Fitting an antibody Fv to a bacterial monooxygenase

A surface rich in alanine, glycine and proline gives an antibody little to grip. This site on an antibiotic biosynthesis monooxygenase from Actinomycetes consists of short helical stretches and loops, offering shallow nonpolar patches, exposed backbone and scattered polar side chains. The problem is to cover the patches while satisfying the polar groups buried along with them. All structures here are models, and every effect on binding is a computed estimate that no experiment has tested.

Target sequence: MSVIMIAEVAGADATFIDAMRAAGVAEALATRPGFVSHISGAADSGYRVVEVWESREAHQDWVDKVVLPNMPPGAPAPTTEYIDLLMAVPEG

Starting Fv: VH: QVQLQQSGAELARPGASVKLSCKASGYTFTKHQIQWLKQRPGQGLEWIGAIVPSTDITKFTQKFKDKATLTADKSSTTAYMQLSSLASEDSAVYYCARRDLETNDLQYWGQGTTLTVSS VL: QAVVTQESALTTSPGETVTLTCRSSTGESISSYHVNWVQEKPDHLFTGLIGGTSNRAPGVPARFSGSLIGDKAALIITGAQTEDEAIYFCALFYGAIFVFGGGTKLTVL

In silico complex, binder last:
């Protein structure tokens, strides 16, 4: 079952995505096994991410192997939630 | 085997520009970043900047953002650094190195390109 | 901004364990960075040994390890060999940039 992943990096702003793009993380995401889609933006409370993945395990492996190695060590863990995907438009 | 092959020594006059190359082989060029570094005689390494070859996104230190331009050619698997408005302090050996996205290591380096700016 | 400080020189003997250190002088904890270690041998022969503070690059001898010790990053050479005589640079990684230290000249006698 595909999942919607919702996360927030507290206190982060648009410079967060600039750093991830400059590190090559955004480009690596596009070809990551199990990745479907990504949208994200800066909110007053932090940087908010919504992604669709084929499984939560695929997203967790992505975080462990690529995201965390390219973030500052000891940064506050993003809050992360998984929701079963019931509908996407456009589909696929 | 991973290899980074840099272009040969350059001699330039003050005010000119030079374009240095770094030919990558032995891996998928678009899967890793290329880093550029400067070493003057008797001094340590200075990081100049990096390029993501798949998107041409670049990052520089503040010192080099107006001095260096980085590009990559995916078809020839070659990264380039152009240095502009050359001055004597630009005389150095310049290196390219590959950063592994997952391990963050800089295991593979080019052999260096010596640039001499003579007045 | 960040200033990276390393020992300028260290001397060891074959078979001994030697520890090279790396710290930031700007007041931020070294644990806030991923740390790289790079070896320079004569004639500008560079190779990266450690990335992400402790990740040994493929094929790097097991005698090289990276860790944090107190407020410093460390490159530990367990059982130094004569071919380990080199200059060792640390580099701090954050925000997609590196900041390099001045390097430590290791002599093995």
């Amino acid at each position: 079952m595909s999942v919607i992943m919702i996360a927030e990096v507290a206190g982060a702003d648009a410079t967060f995505i600039d750093a991830m793009r400059a590190a090559g993380v955004a480009e690596a995401l596009a070809t990551r096994p199990g990745f479907v889609s990504h949208i994200s933006g800066a909110a007053d409370s932090g940087y908010r991410v919504v992604e669709v993945w084929e499984s939560r395990e695929a997203h967790q492996d992505w975080v462990d192997k690529v995201v965390l190695p390219n973030m500052p060590p000891g940064a506050p863990a993003p809050t992360t939630e998984y929701i079963d995907l019931l509908m996407a438009v456009p589909e696929g | 085997q991973v290899q980074l092959q840099q272009s040969g020594a350059e001699l330039a006059r003050p005010g000119a520009s030079v374009k240095l190359s770094c030919k990558a082989s032995g891996y998928t060029f678009t899967k890793h970043q290329i880093q550029w570094l400067k070493q003057r005689p008797g001094q340590g390494l200075e990081w100049i900047g990096a390029i993501v070859p798949s998107t041409d996104i670049t990052k520089f230190t503040q010192k080099f953002k107006d001095k260096a331009t980085l590009t990559a050619d995916k078809s020839s698997t070659t990264a380039y650094m152009q240095l502009s408005s050359l001055a004597s302090e630009d005389s150095a050996v310049y290196y390219c190195a590959r950063r592994d996205l997952e391990t963050n290591d800089l295991q593979y380096w080019g052999q260096g390109t010596t640039l001499t700016v003579s007045s | 901004q960040a200033v990276v400080t390393q020992e300028s020189a260290l001397t060891t003997s074959p078979g001994e364990t030697v520890t090279l250190t790396c710290r930031s002088s700007t007041g931020e904890s070294i644990s806030s960075y991923h740390v790289n270690w790079v070896q320079e041998k004569p004639d500008h022969l560079f190779t990266g040994l450690i990335g992400g503070t402790s990740n040994r690059a493929p094929g790097v001898p097991a005698r090289f390890s990276g860790s944090l010790i107190g407020d410093k990053a460390a490159l530990i050479i367990t059982g130094a060999q004569t071919e380990d005589e080199a200059i060792y640079f640390c580099a701090l990684f954050y925000g997609a940039i590196f900041v390099f230290g001045g390097g430590t000249k290791l002599t093995v006698l």

Numbering runs sequentially along each chain, not by an antibody scheme. Binder residues carry a VH or VL label, and all others belong to the target. Each trial is compared with the working design, the best so far, which changes only when swaps are said to be kept.

Trial 1 swaps VH leucine 101 to isoleucine and VL phenylalanine 93 to arginine. The leucine rests against target Gly24 and Val66 and hydrogen-bonds to Asn70 through its backbone; the phenylalanine grazes Asn70. The pair is predicted to destabilize the complex severely, and no reliable pose emerges. Branching near the backbone or a partly buried charge could be responsible.

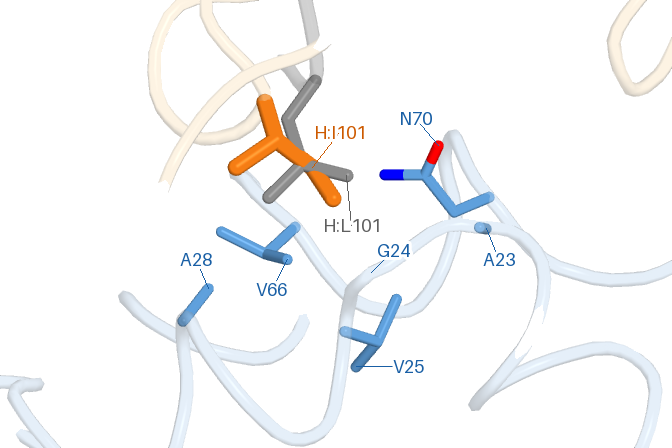
VH leucine 101 to isoleucine near Gly24, Val66 and Asn70, with the old side chain gray, the new one orange and target residues blue. The close-ups each come from a single predicted structure, whose polar contacts are dashed; the text follows the consensus of the predictions, so the two can differ.

Trial 2 changes VL serine 32 to methionine, VL tyrosine 33 to serine and VL alanine 96 to methionine. The serine brushes target Pro72 and Pro73, the tyrosine brushes Pro73, and the alanine sits against Ala22 and Ala23. Binding is predicted to be greatly impaired. The placement is uncertain, but methionine may be too long for the alanine's space.

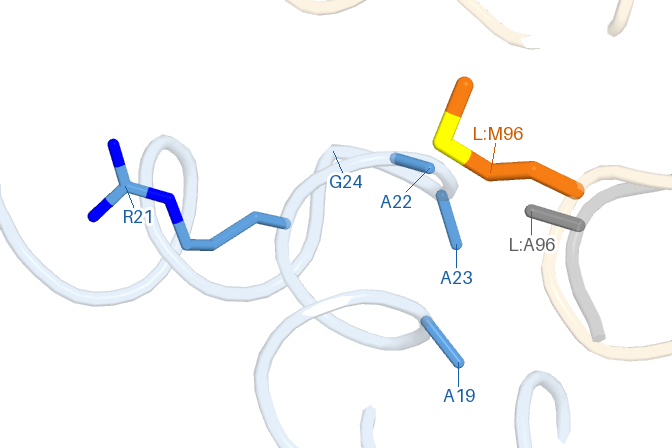
VL alanine 96 to methionine near Ala22 and Ala23, overlaid on the earlier design's pose.

Trial 3 takes VH threonine 55 to arginine, VH glutamate 102 to leucine and VL tyrosine 33 to leucine. The threonine and tyrosine skim target Glu27 and Pro73, respectively, while the glutamate forms a salt bridge with Arg32 and lies along Lys65 and Val66. A large predicted destabilization follows, with no dependable pose. Leucine cannot keep the salt bridge, a plausible cost among the three swaps.

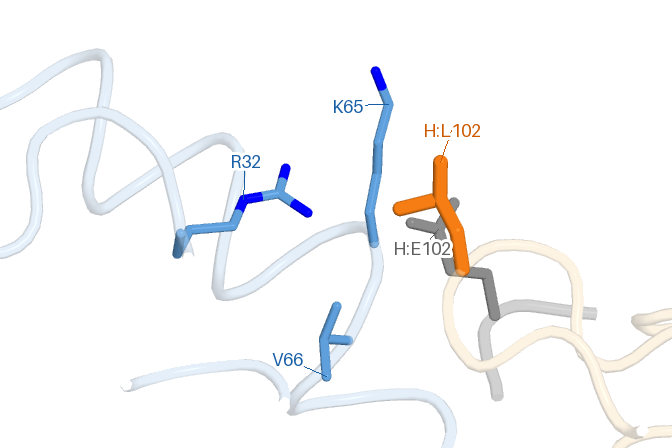
VH glutamate 102 to leucine beside Arg32, Lys65 and Val66.

Trial 4 swaps VH asparagine 104, which has no consistent target contact, to glutamine. This is predicted to impair binding. The glutamine reaches target Pro69, but VH Arg99 loses its hydrogen bond to the Ala23 backbone. The extra methylene may gain its contact by disturbing the surrounding CDR-H3 loop.

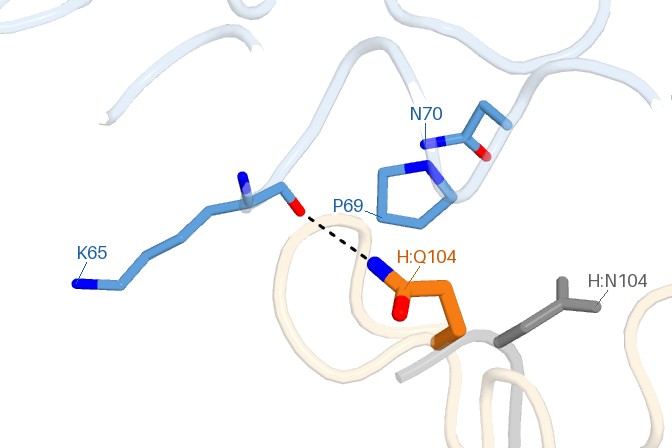
VH asparagine 104 to glutamine near Lys65, Pro69 and Asn70.

Trial 5 combines VH glutamine 33 to asparagine, VL serine 31 to leucine and VL histidine 34 to methionine. The glutamine hydrogen-bonds to the target Ala22 backbone and touches Ala23; the serine grazes Pro73. The histidine hydrogen-bonds to the backbone at Leu68, Pro69 and Met71 and leans against Pro69 and Pro73. The combination is predicted to destabilize the complex sharply, leaving its geometry unresolved. One likely factor is that methionine lacks the ring nitrogens that serve this backbone.

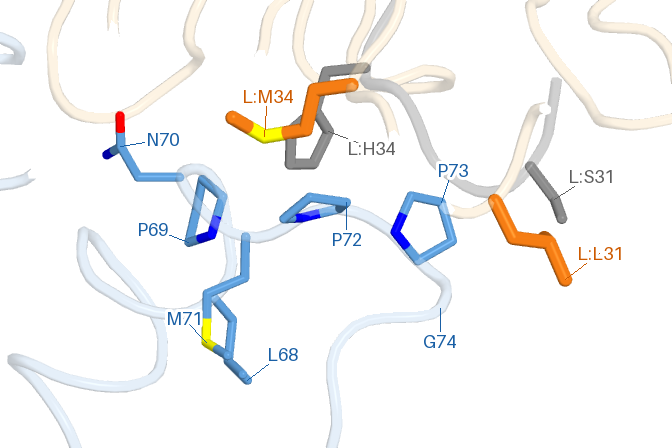
VL histidine 34 to methionine and VL serine 31 to leucine along the target segment from Leu68 to Gly74.

Trial 6 makes VH valine 52 to isoleucine, VL serine 32 to methionine and VL tyrosine 33 to serine. The valine covers target Gly24, and the VL pair lightly meets the Pro72–Pro73 loop. Together they are predicted to impair binding. The isoleucine contacts Glu27 instead, the methionine skims Leu68 and Pro69, and the new serine makes no lasting contact. VH Leu101 loses its bond to Asn70, VH Gln33 leaves Ala23 and VH Glu102 leaves Lys65, suggesting a shifted fit. The same VL pair appears in trial 2, so the heavier loss there may involve VL Met96.

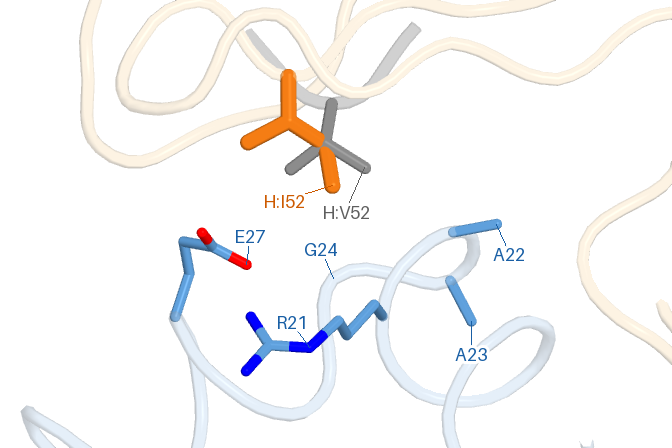
VH valine 52 to isoleucine near Gly24 and Glu27.

Trial 7 changes VH threonine 55 to valine, VL histidine 34 to isoleucine and VL phenylalanine 93 to glutamate. The threonine and phenylalanine lie at the margins of target Glu27 and Asn70, respectively, and the histidine holds the backbone around Pro69. Binding is predicted to be badly impaired, and no trustworthy pose results. Losing the histidine's hydrogen bonds and adding a charge nearby could both matter.

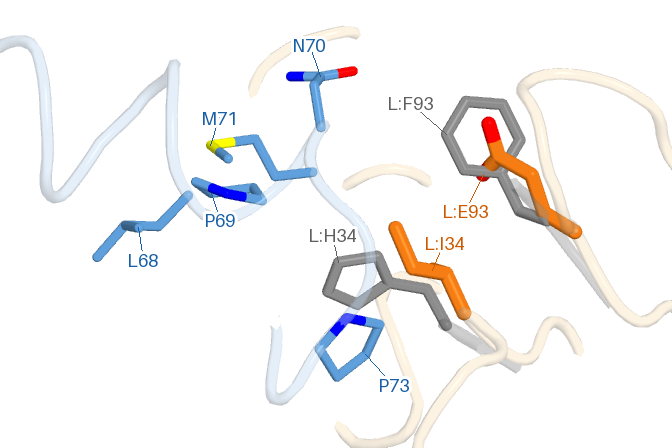
VL histidine 34 to isoleucine and VL phenylalanine 93 to glutamate near Pro69, Asn70 and Met71, overlaid on the earlier design's pose.

Trial 8 pairs VH valine 52 to glutamine with VH asparagine 104 to glutamine. The valine touches target Gly24, while the asparagine has no regular partner. The prediction is a strongly destabilized complex, without a settled pose. VH Gln104 is unfavorable alone, but no contacts explain the larger loss here.

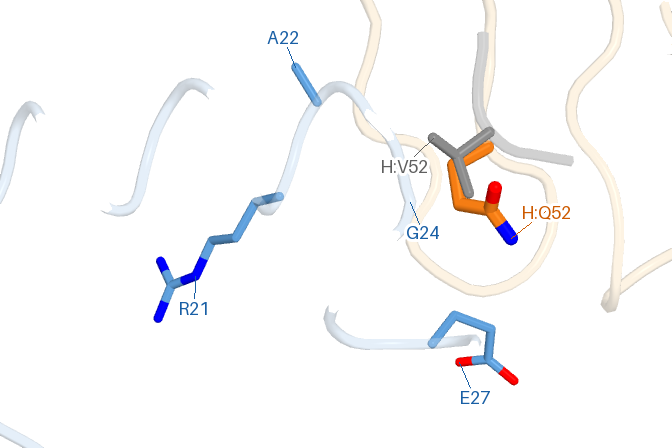
VH valine 52 to glutamine near Ala22, Gly24 and Glu27.

Trial 9 swaps VL serine 31, in glancing contact with target Pro73, to threonine. Predicted binding is essentially unchanged. Threonine makes the same faint contact, so its added methyl probably has little to meet.

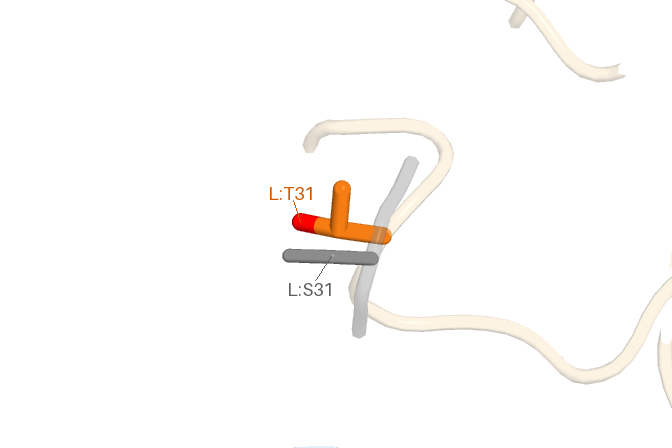
VL serine 31 to threonine, with no target residue close enough to be drawn.

Trial 10 makes VH glutamine 33 to asparagine on its own. The glutamine bonds to the target Ala22 backbone and touches Ala23. The complex is predicted to be about as stable as before. Asparagine bonds to the Ala23 backbone instead, apparently an even trade, which points to the VL swaps as the trouble in trial 5.

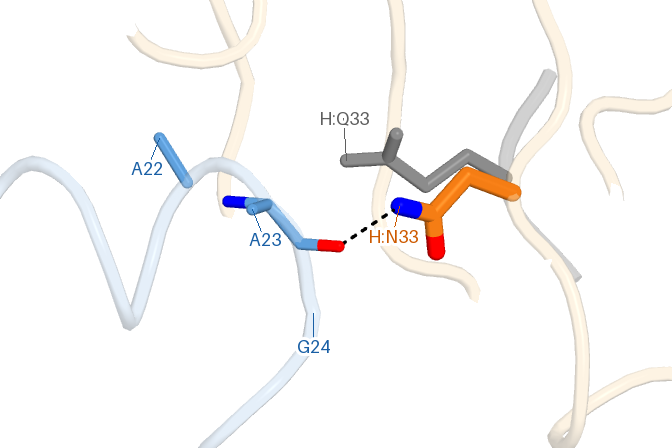
VH glutamine 33 to asparagine beside Ala22, Ala23 and Gly24.

Trial 11 takes VH arginine 99 to leucine and VL histidine 34 to arginine. VH Arg99 hydrogen-bonds to target Asn70 and the Ala23 backbone, and the histidine to the backbone around Pro69. These swaps are predicted to impair binding heavily, and the variant cannot be placed with assurance. Leucine offers no side-chain hydrogen bonds, and arginine, though a good donor, may not fit where a compact ring does.

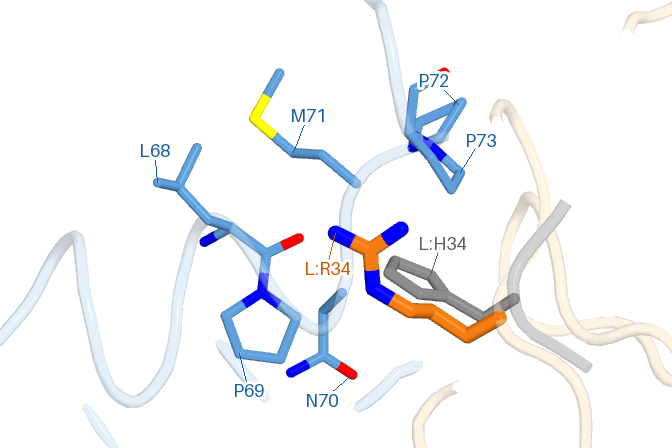
VL histidine 34 to arginine near Leu68, Pro69 and Met71, overlaid on the earlier design's pose.

Trial 12 swaps VH lysine 31 to isoleucine, VL serine 32 to glycine and VL phenylalanine 93 to tryptophan. The old residues only brush the target: the lysine at Thr31, the serine at Pro72 and Pro73, the phenylalanine at Asn70. The set is predicted to stabilize the complex, and all three are kept. Tryptophan lies against both Ala23 and Asn70, glycine grazes Pro73, and isoleucine finds no stable contact. VL His34 gives up its bond to Leu68. The broader indole may fill space between the two target segments, though no trial isolates it.

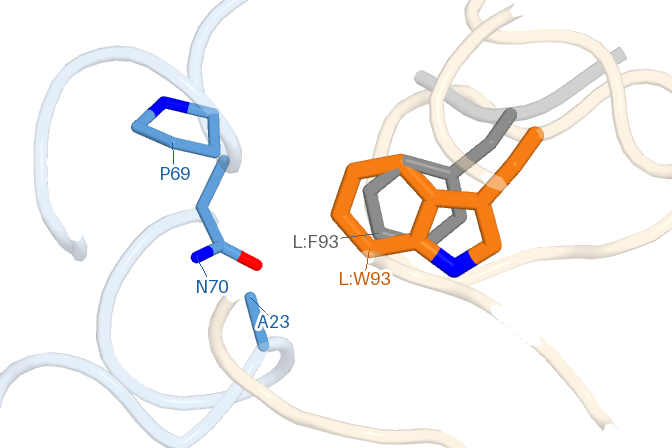
VL phenylalanine 93 to tryptophan near Ala23, Pro69 and Asn70.

Trial 13 changes VH serine 54, at the fringe of target Glu27, to glycine. This is predicted to improve binding, and the swap is kept. Glycine itself hardly meets Glu27, but VH Thr30 now contacts it, and VH Ile31 settles against Glu27 and Ala28. Removing the side chain may give CDR-H2 room or flexibility that lets neighboring CDR-H1 approach the helix.

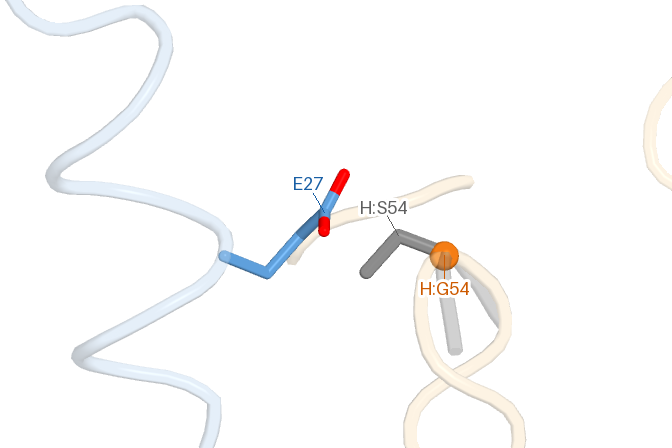
VH serine 54 to glycine beside Glu27.

Trial 14 makes VH isoleucine 31 to tryptophan, VH leucine 101 to phenylalanine and VL tyrosine 33 to aspartate. The isoleucine contacts target Glu27 and Ala28, and the tyrosine skims Pro73. The leucine now nestles among Gly24, Val25 and Val66, still bonded to Asn70. The complex is predicted to be greatly destabilized, with no credible pose. The larger rings may crowd places that aliphatic side chains already fill.

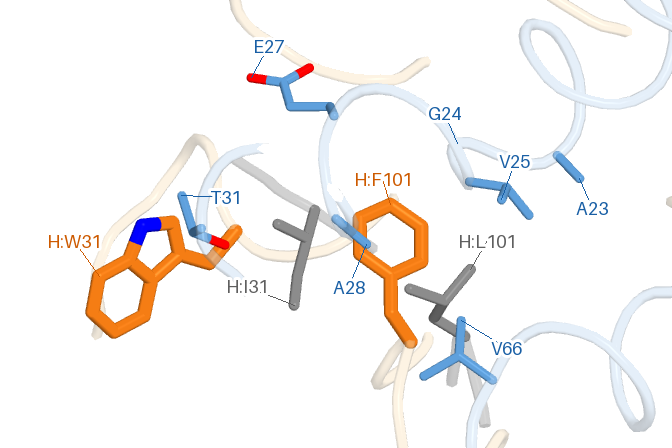
VH leucine 101 to phenylalanine and VH isoleucine 31 to tryptophan near Gly24, Val25, Glu27, Ala28 and Val66.

Trial 15 combines VH leucine 101 to proline, VL tryptophan 93 to threonine and VL alanine 96 to valine. The leucine touches target Gly24, Val25 and Val66 and bonds to Asn70; the tryptophan covers Ala23 and Asn70; the alanine meets Ala22 and Ala23. Predicted binding is severely impaired, and the pose is indeterminate. Any of the three could contribute: proline removes a backbone NH and restricts the loop, threonine covers less surface, and valine adds bulk.

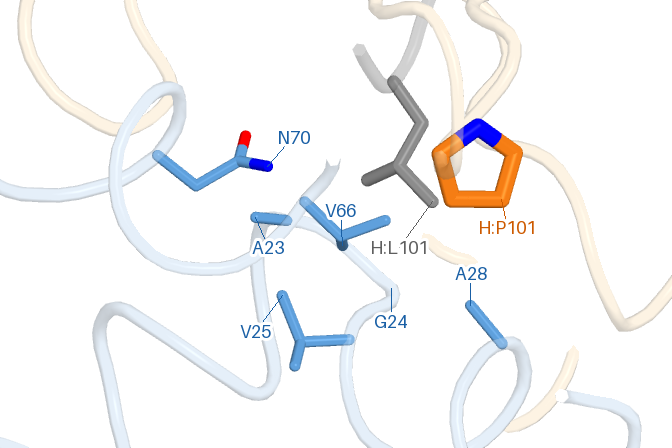
VH leucine 101 to proline near Gly24, Val25, Val66 and Asn70.

Trial 16 pairs VH glutamine 33 to asparagine with VH valine 52 to glutamine. The glutamine bonds to the target Ala22 backbone and touches Ala23, while the valine now rests against Ala22 and Gly24. The pair is predicted to stabilize the complex, and both are kept. VH Asn33 retains the Ala22 bond, and VH Gln52 spans Gly24 and Glu27, although VH Thr55 loses contact with Glu27 and VH Arg99 its bond to Ala23. Shortening one residue may make room for lengthening the other. Given trials 8 and 10, the benefit seems to depend on the pairing or on the swaps kept since.

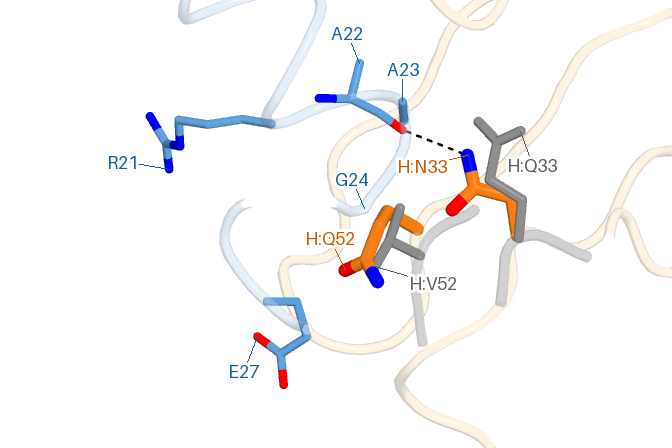
VH valine 52 to glutamine and VH glutamine 33 to asparagine near Ala22, Ala23, Gly24 and Glu27.

Trial 17 swaps VH glycine 54 to aspartate and VH arginine 99 to lysine. The glycine grazes target Glu27, and the arginine hydrogen-bonds to Asn70. Binding is predicted to be impaired. Aspartate presses a negative charge close to Glu27, and lysine only brushes Asn70. Both repulsion and the lost hydrogen bond probably contribute.

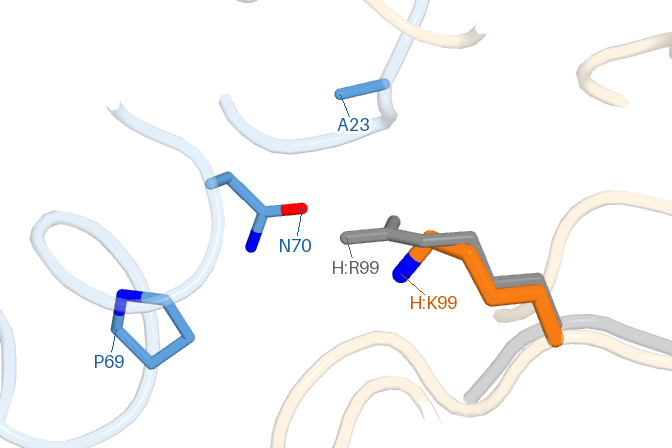
VH arginine 99 to lysine near Ala23, Pro69 and Asn70.

The best design is the one from trial 16, carrying VH Ile31, Asn33, Gln52 and Gly54 with VL Gly32 and Trp93. Its interface is modeled with confidence, and it is predicted to bind far better than the start.

Final Fv: VH: QVQLQQSGAELARPGASVKLSCKASGYTFTIHNIQWLKQRPGQGLEWIGAIQPGTDITKFTQKFKDKATLTADKSSTTAYMQLSSLASEDSAVYYCARRDLETNDLQYWGQGTTLTVSS VL: QAVVTQESALTTSPGETVTLTCRSSTGESISGYHVNWVQEKPDHLFTGLIGGTSNRAPGVPARFSGSLIGDKAALIITGAQTEDEAIYFCALWYGAIFVFGGGTKLTVL

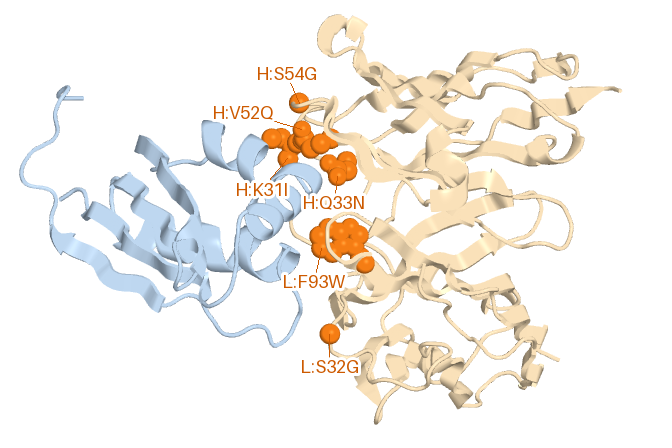
The final complex, with the target pale blue, the binder pale orange and side chains that differ from the start as orange spheres.

Against this target, the predictions favor compact polar side chains aimed at exposed backbone: VH Asn33 at Ala22, VH Asn104 at Pro69, and VL His34 at Pro69 and Met71. Target Asn70 takes hydrogen bonds from VH Arg99 and the backbone of VH Leu101, while Arg32 pairs with the carboxylate of VH Glu102.

For the shallow patches, they favor closely matched shapes: leucine at VH 101 against Gly24 and Val66, a broad aromatic at VL 93 across Ala23 and Asn70, and a small residue at VL 96 beside Ala22. VH Ile31 covers Ala28, VH Ile57 and Lys59 meet the Arg21–Ala22 stretch, and VL Tyr94 meets Pro72. Near Glu27, the preference is for glycine at VH 54 and, in the company of VH Asn33, glutamine at VH 52.

The predictions argue against lengthening VH Asn104, placing an acid beside target Glu27, putting charge at VL 93 or adding bulk at VL 96. They also discourage replacing VL His34 or VH Arg99, Leu101 or Glu102. Apart from VH Asn104, these cautions come from combined swaps, so each individual cost remains an inference.